# Shaping a minibinder for an S4 domain-containing protein

A leucine sits in a loop near the start of the target chain, surrounded by side chains from two of the binder's helices. The target is an RNA-binding S4 domain-containing protein from a Marinimicrobia bacterium, and its partner is a 65-residue minibinder. All structures and outcomes here are computed rather than measured, so real binding may differ.

Target sequence: MSKSYGNDIGLMDSPEEKYGKTMSISDDMIVKYFRLAADADDDKVESVEKLLADGKTNPRDVKRELGRAIVELYHGADATRSAEQHFDKVIVQKNIPDEMDEVELGSDQLLVDIIANAGLTKSKGEARRLIKQNAVKLDGETCTDINHRLSVGEEVIIKVGKRRFLKVK

Starting binder: MTEEQIAILQRLDDLKAELDAKLMNGEDTTEVQRQIQETVAEGEAVGLARPLRPFILQVQEALNQ

Predicted complex (target, then binder):
Amino acid sequence: MSKSYGNDIGLMDSPEEKYGKTMSISDDMIVKYFRLAADADDDKVESVEKLLADGKTNPRDVKRELGRAIVELYHGADATRSAEQHFDKVIVQKNIPDEMDEVELGSDQLLVDIIANAGLTKSKGEARRLIKQNAVKLDGETCTDINHRLSVGEEVIIKVGKRRFLKVK
Amino acid sequence: MTEEQIAILQRLDDLKAELDAKLMNGEDTTEVQRQIQETVAEGEAVGLARPLRPFILQVQEALNQ
């Protein structure tokens, strides 16, 4: 079934599944999905083709429109709104950006030093305070030990506060 | 959706998967096509005409490969 155009979105998928699957398609499939999954006429397909070719439109915004169109067709406007809101919550809850800074440790180091030296905080004092305040996570688990050390070769994602990330490798 | 509509959509999902598998393997699709046509007609009669339009196009696209 993974080889089928448009068939990855099942008739019986929930609104959330239909929306989420739509957001996961590759950009070059957007036009085909409008035609084959969203009941789009030739004028709509042509306008989507022009938007994607204009170099100014973010394909992600076009995918959102596609997801709304598919869900509305099967489930109606209220379910569409809820499915998009659910998708947005999932993205927010992950909090992990597509790209993040990386550092490779040359020696075993204190977490406080790694955080401050990478610029995630303005000082080692700030890093210590944030660790004590439960604002620092290692691979999603809160670290409260200001004396915690990371070893050479240890791979971990450090999260400081809500939006600051560093991959250690 | 009613229980009848749900059953029809589930059956169409299953039939489309069977169609795609037979097309991939070069097998005869005459019977699965007939079952799809019959089941689509049932769905149209119980209020599924609009959501089934893209499904019909997807079947036609698969057969024109």

That leucine is target L11. The binder's first helix meets its loop through L9, Q10, L12 and D13. The third helix adds F55 against the same leucine and runs past target L36, A37, D39, L73 and Y74. Each variant is built from and compared with the baseline, the best design so far.

1. Which way does K16Q move predicted binding? Neither way. Binder position 16, in the first helix, has no steady partner as lysine or glutamine. Binder L9 loses its contacts with target L11 and M12, and binder D13 leaves target G10, at no evident cost. The starting design remains the baseline.

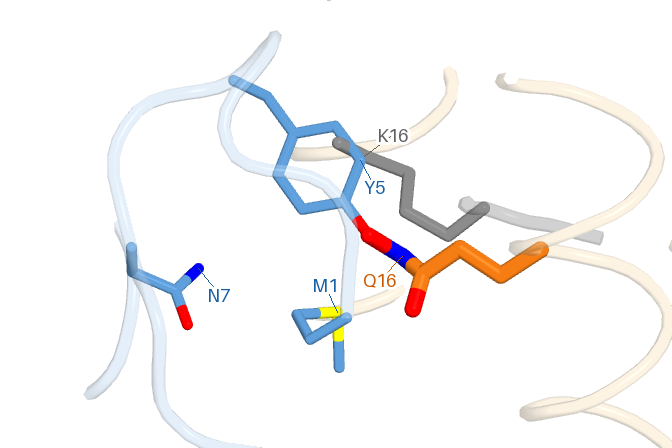
K16Q near target M1, Y5 and N7, with the old side chain gray, the new one orange and target residues blue. The close-ups each come from a single predicted structure, whose polar contacts are dashed; the description keeps to bonds found in a majority of the models.

2. Would binding suffer with L12M and D13L together? Yes, it is predicted to suffer badly. In the baseline, binder L12 rests against target L11, while binder D13 hydrogen-bonds to the backbone of target L11 and M12, which a leucine side chain cannot do. The variant has no reliable placement, and neither replacement can be blamed alone.

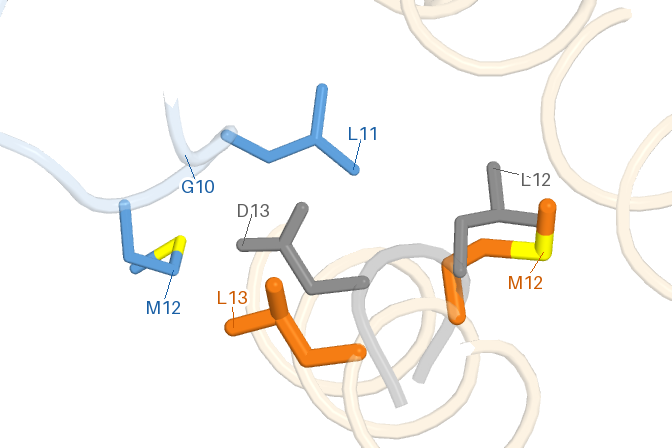
L12M and D13L beside target G10, L11 and M12.

3. Does D13A reduce affinity? No, predicted affinity seems steady. Alanine gives up the backbone hydrogen bonds and only grazes target L11 and M12, and binder L9 loses touch with that methionine. Those bonds appear dispensable when the new residue is small.

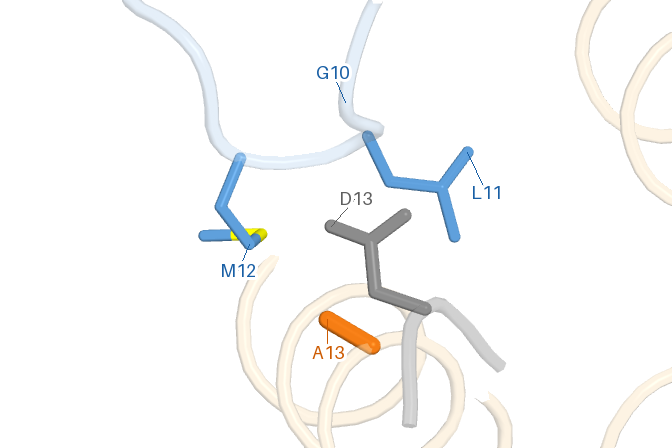
D13A beside target G10, L11 and M12.

4. Is the P54R variant a stronger or weaker binder than the baseline? Weaker, by prediction. This third-helix proline lies against target A37, D39 and L73. Arginine might seem a partner for the aspartate, but no dependable pose emerges. A long, charged side chain may suit the two nonpolar neighbors poorly.

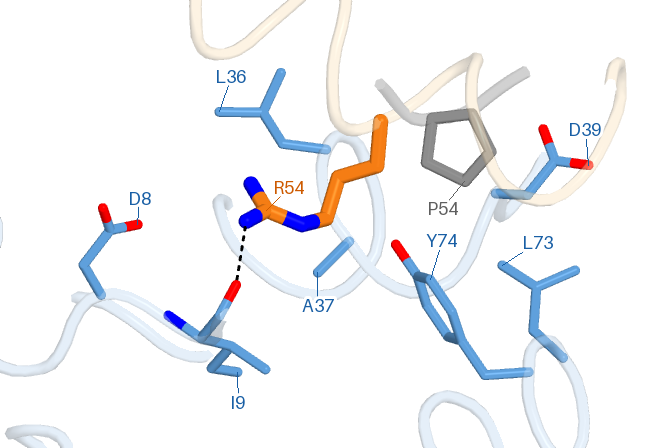
P54R among target residues including A37, D39, L73 and Y74.

5. In which direction do D13W and P51R take binding? Sharply downward, in the model. Tryptophan puts a large ring where aspartate bonded to the target loop. Arginine displaces a third-helix proline that touches target Y74 and hydrogen-bonds to it through the binder backbone. The resulting arrangement is uncertain, and either replacement could be responsible.

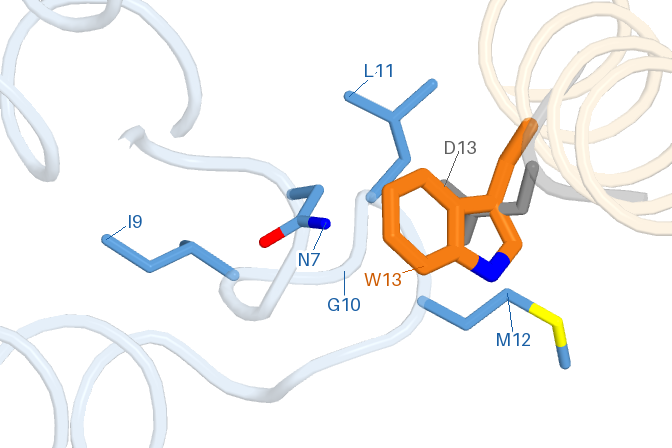
D13W beside target I9, G10, L11 and M12.

6. If L12K were made, would binding suffer? Yes, a large loss is expected. Binder L12 makes a leucine-to-leucine contact with target L11, and with lysine there the binder finds no convincing position. The likely cost is bringing a charge into an oily contact.

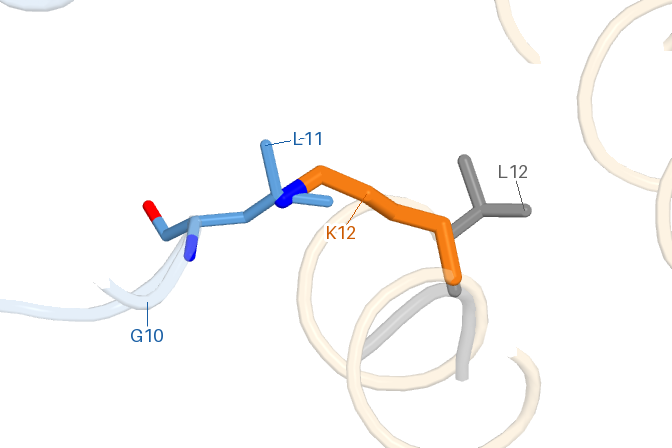
L12K laid onto the earlier design's pose, with target G10 and L11.

7. Does K16V lower affinity? No, computed affinity stays about level. Lysine had no steady partner, whereas valine reaches target M1, as does binder Q58 in a shifted pose. Meanwhile, binder L9 and D13 lose some packing on the target loop. Gains and losses may cancel, and the baseline is unchanged.

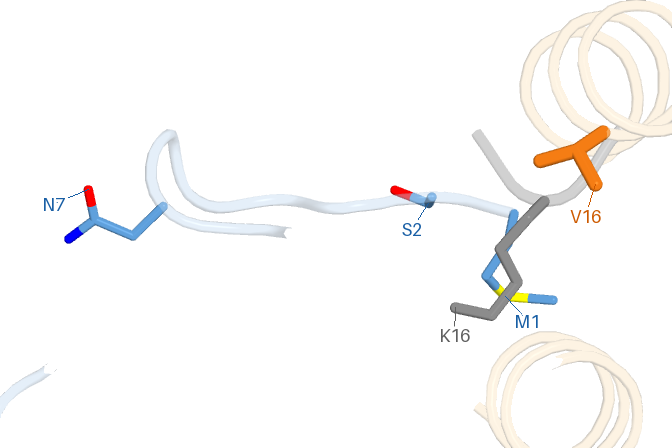
K16V near target M1, S2 and N7.

8. Do L9I and D20Y make a stronger binder or a weaker one? A weaker one is predicted. Both sit in the first helix, where L9 touches target L11 and M12 and D20 only brushes target M1. Altered branching or the added ring could disturb the fit, but without a trustworthy pose the cause stays open.

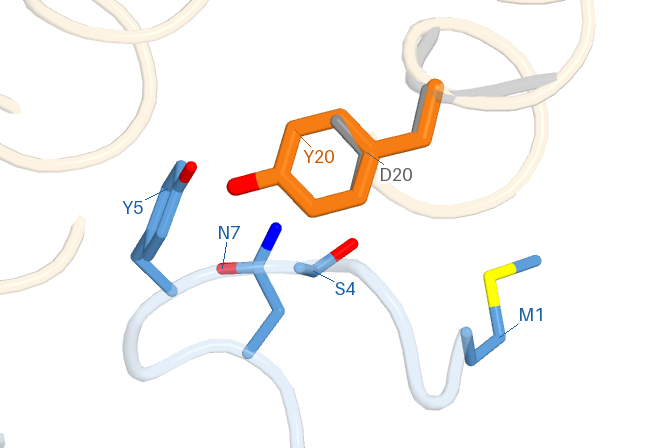
D20Y laid onto the earlier design's pose, with target M1, S4, Y5 and N7.

9. Which way does binding go with L57D? Downward, the prediction says. Binder L57, in the third helix, only skims target R35 and L36, and the variant cannot be placed reliably. So light a contact does little to explain the loss, though aspartate's poor fit in helices may contribute.

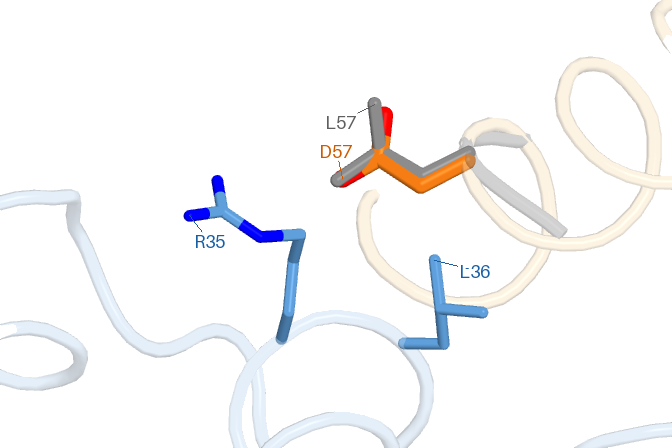
L57D laid onto the earlier design's pose, with target R35 and L36.

10. Would R50M hurt binding? No, it is expected to hold steady. The third-helix arginine leans on target L73, which methionine hardly reaches. A more hydrophobic side chain seems to offer no advantage when it makes so little contact.

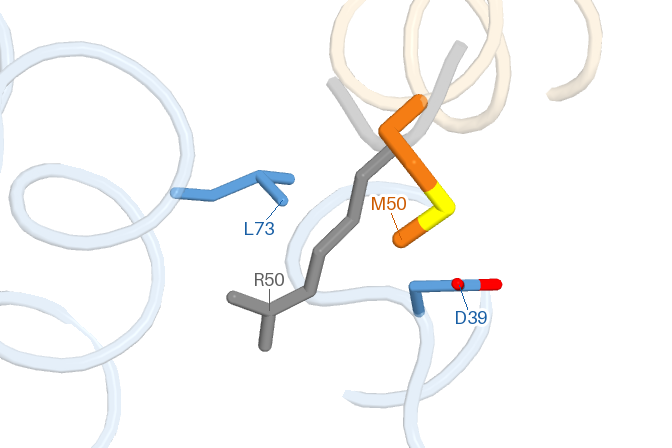
R50M near target D39 and L73.

11. Does D13F reduce affinity? Yes, modelled affinity falls, and the pose becomes uncertain. Phenylalanine cannot reproduce aspartate's hydrogen bonds to target L11 and M12. Since alanine loses those bonds harmlessly, crowding against the loop is the likelier problem.

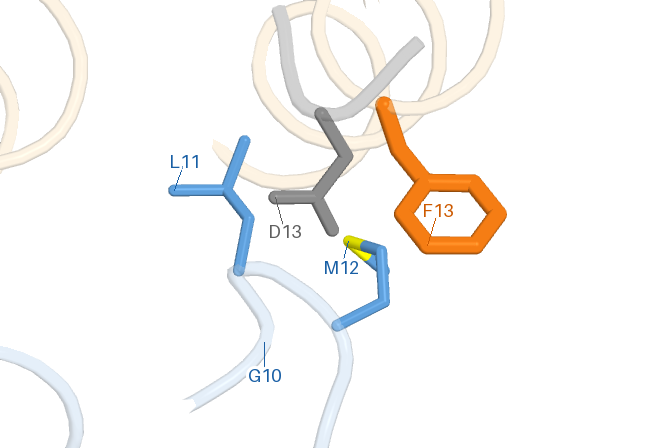
D13F beside target G10, L11 and M12.

12. Is the D13M variant stronger or weaker than the baseline? Much weaker, as computed, with no settled placement. Methionine also trades the backbone bonds for nonpolar bulk, reinforcing the idea that space is limited. Size cannot be everything, though, since the larger phenylalanine costs less.

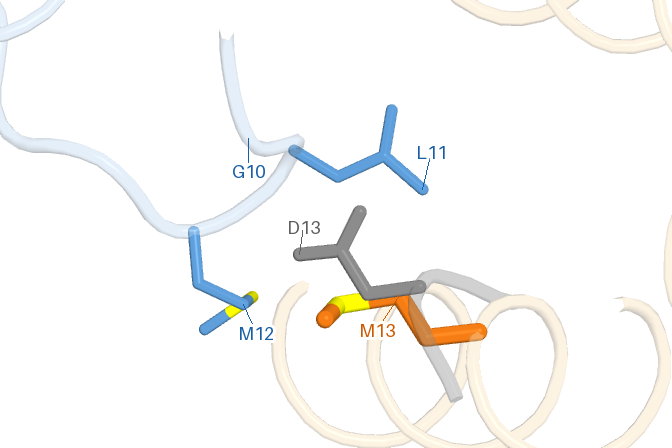
D13M beside target G10, L11 and M12.

13. Does Q10M move binding up or down? Neither, in the prediction. Both side chains lie against target M12. Elsewhere, binder P54 exchanges target A37 for Y33, binder Q58 gains a hydrogen bond to that tyrosine, and binder D13 leaves target G10. The starting design is still the baseline.

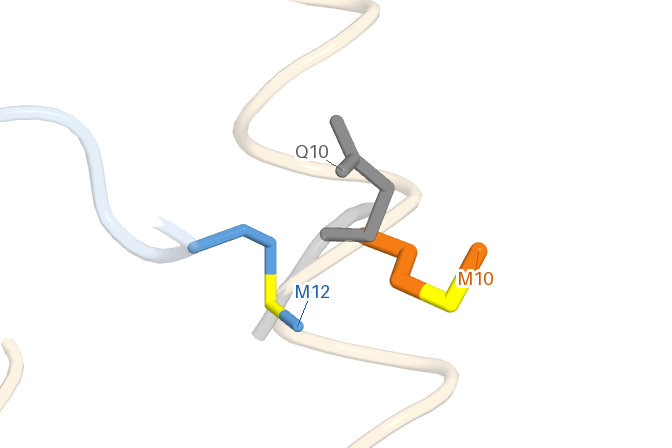
Q10M beside target M12.

14. Would binding suffer with L9F and R53A? No, predicted binding improves greatly, and both replacements enter the baseline. Phenylalanine keeps leucine's contacts with target L11 and M12 and adds Y74, linking the loop to a target helix. Alanine, in the third helix, gives up a salt bridge to target D39 and just grazes L36. Binder D20 also gains contact with target Y5. The bridging ring is an appealing explanation, but neither replacement is tested alone.

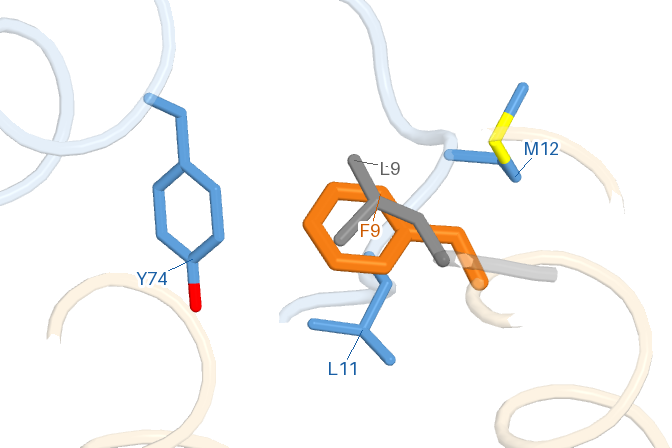
L9F with target L11, M12 and Y74.

15. Do F9A and P51H reduce affinity? No, modelled affinity seems steady, and the baseline stays. Alanine still touches target L11 and M12 but loses Y74, while histidine keeps proline's packing and backbone hydrogen bond to that tyrosine. Either histidine compensates, or the phenylalanine ring matters less than it appears to.

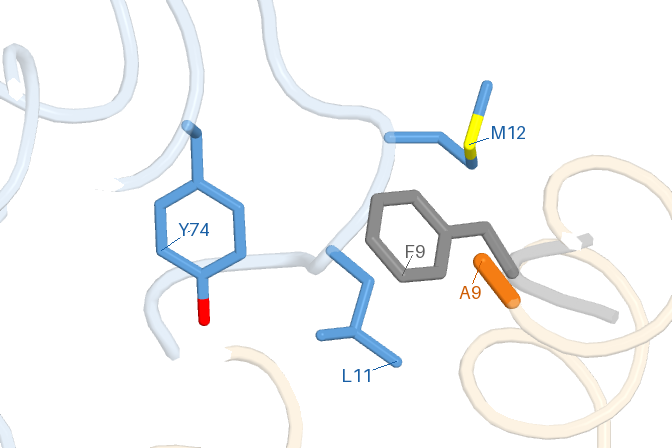
F9A with target L11, M12 and Y74.

16. Do L12E and F55Y give a stronger binder or a weaker one? A far weaker one is predicted, with no reliable pose. Both original side chains press on target L11, so the variant brings a charge and a hydroxyl to a nonpolar contact. This echoes L12K, though the tyrosine's share is unknown.

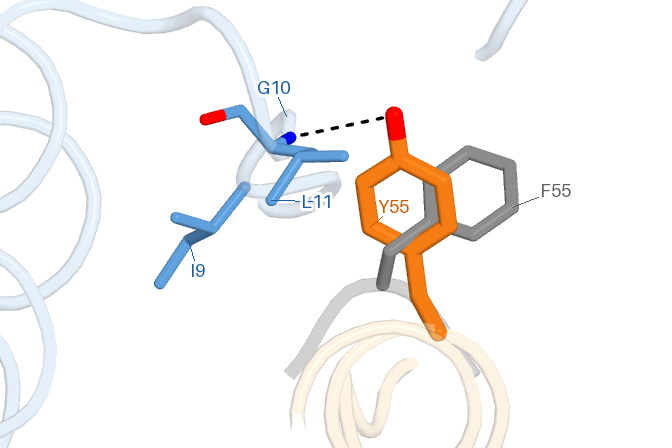
F55Y near target I9, G10 and L11.

17. In which direction does P54L move binding? Upward, by prediction, and it joins the baseline. Proline touched target A37 and L73, whereas leucine reaches Y33 and I70. Binder R50 also gains a hydrogen bond to the backbone of target A37. Given arginine's result here, extra reach seems useful when it is nonpolar, and leucine may also suit the helix better than proline.

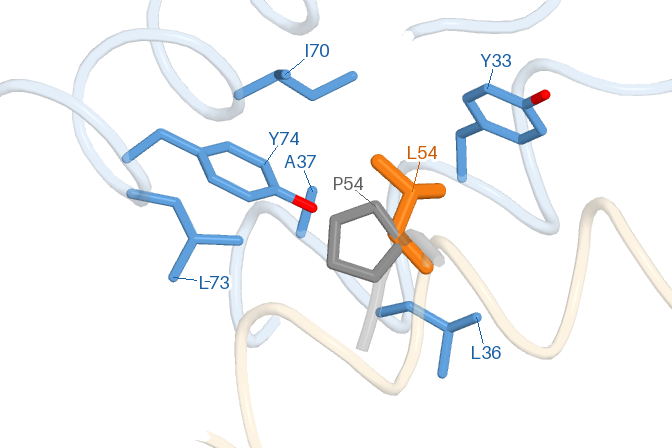
P54L among target residues including Y33, A37, I70 and L73.

18. If P51Y were made, would binding suffer? No, it is expected to improve, and the replacement is kept. Tyrosine preserves the packing and backbone hydrogen bond with target Y74 and also covers L73, which plausibly helps. Binder K16 now touches target D8, binder D20 bonds to the backbone of target G6, and binder L54 reaches target I9. Binder R50 loses its bond to target A37.

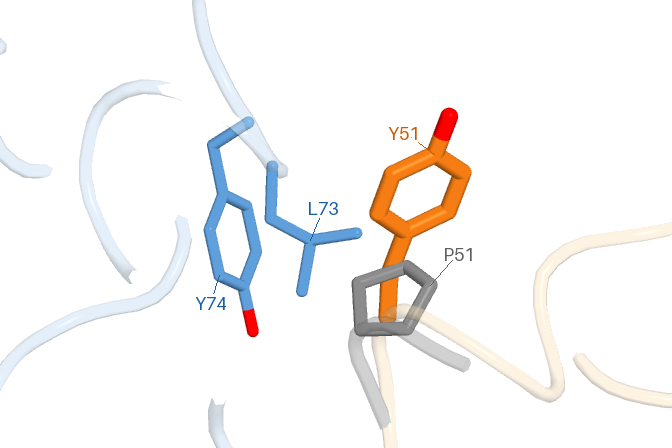
P51Y beside target L73 and Y74.

The best design carries L9F, P51Y, R53A and P54L. It is predicted to bind far better than the start, with a confidently modelled interface.

Final binder: MTEEQIAIFQRLDDLKAELDAKLMNGEDTTEVQRQIQETVAEGEAVGLARYLALFILQVQEALNQ

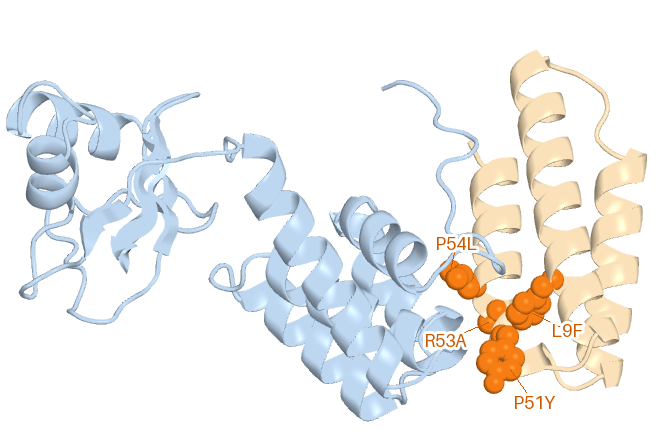
The final complex, with the target pale blue, the binder pale orange and side chains that differ from the start as orange spheres.

## What this target wants from a binder

The predictions favor a nonpolar enclosure for target L11, formed by binder F9, L12, L52 and F55. Both variants with a charge at binder position 12 fare very badly. Position 9 seems more forgiving, accepting alanine at least alongside P51H. At position 13, the predictions favor a small residue, aspartate or alanine, and disfavor bulky hydrophobic ones.

On the third helix, they favor tyrosine at position 51, against target L73 and Y74, and leucine at 54, which ends up among target I9, Y33, A37 and Y74. Arginine at 54 and aspartate at 57 are both predicted to weaken binding.

Salt bridges complete the final model, joining binder K16, R50 and E61 to target D8, D39 and K32 respectively, though their worth in that design is untested. The original bridge from binder R53 can go, at least alongside L9F. Overall, the predictions favor broad nonpolar packing that leaves the target's loop uncrowded.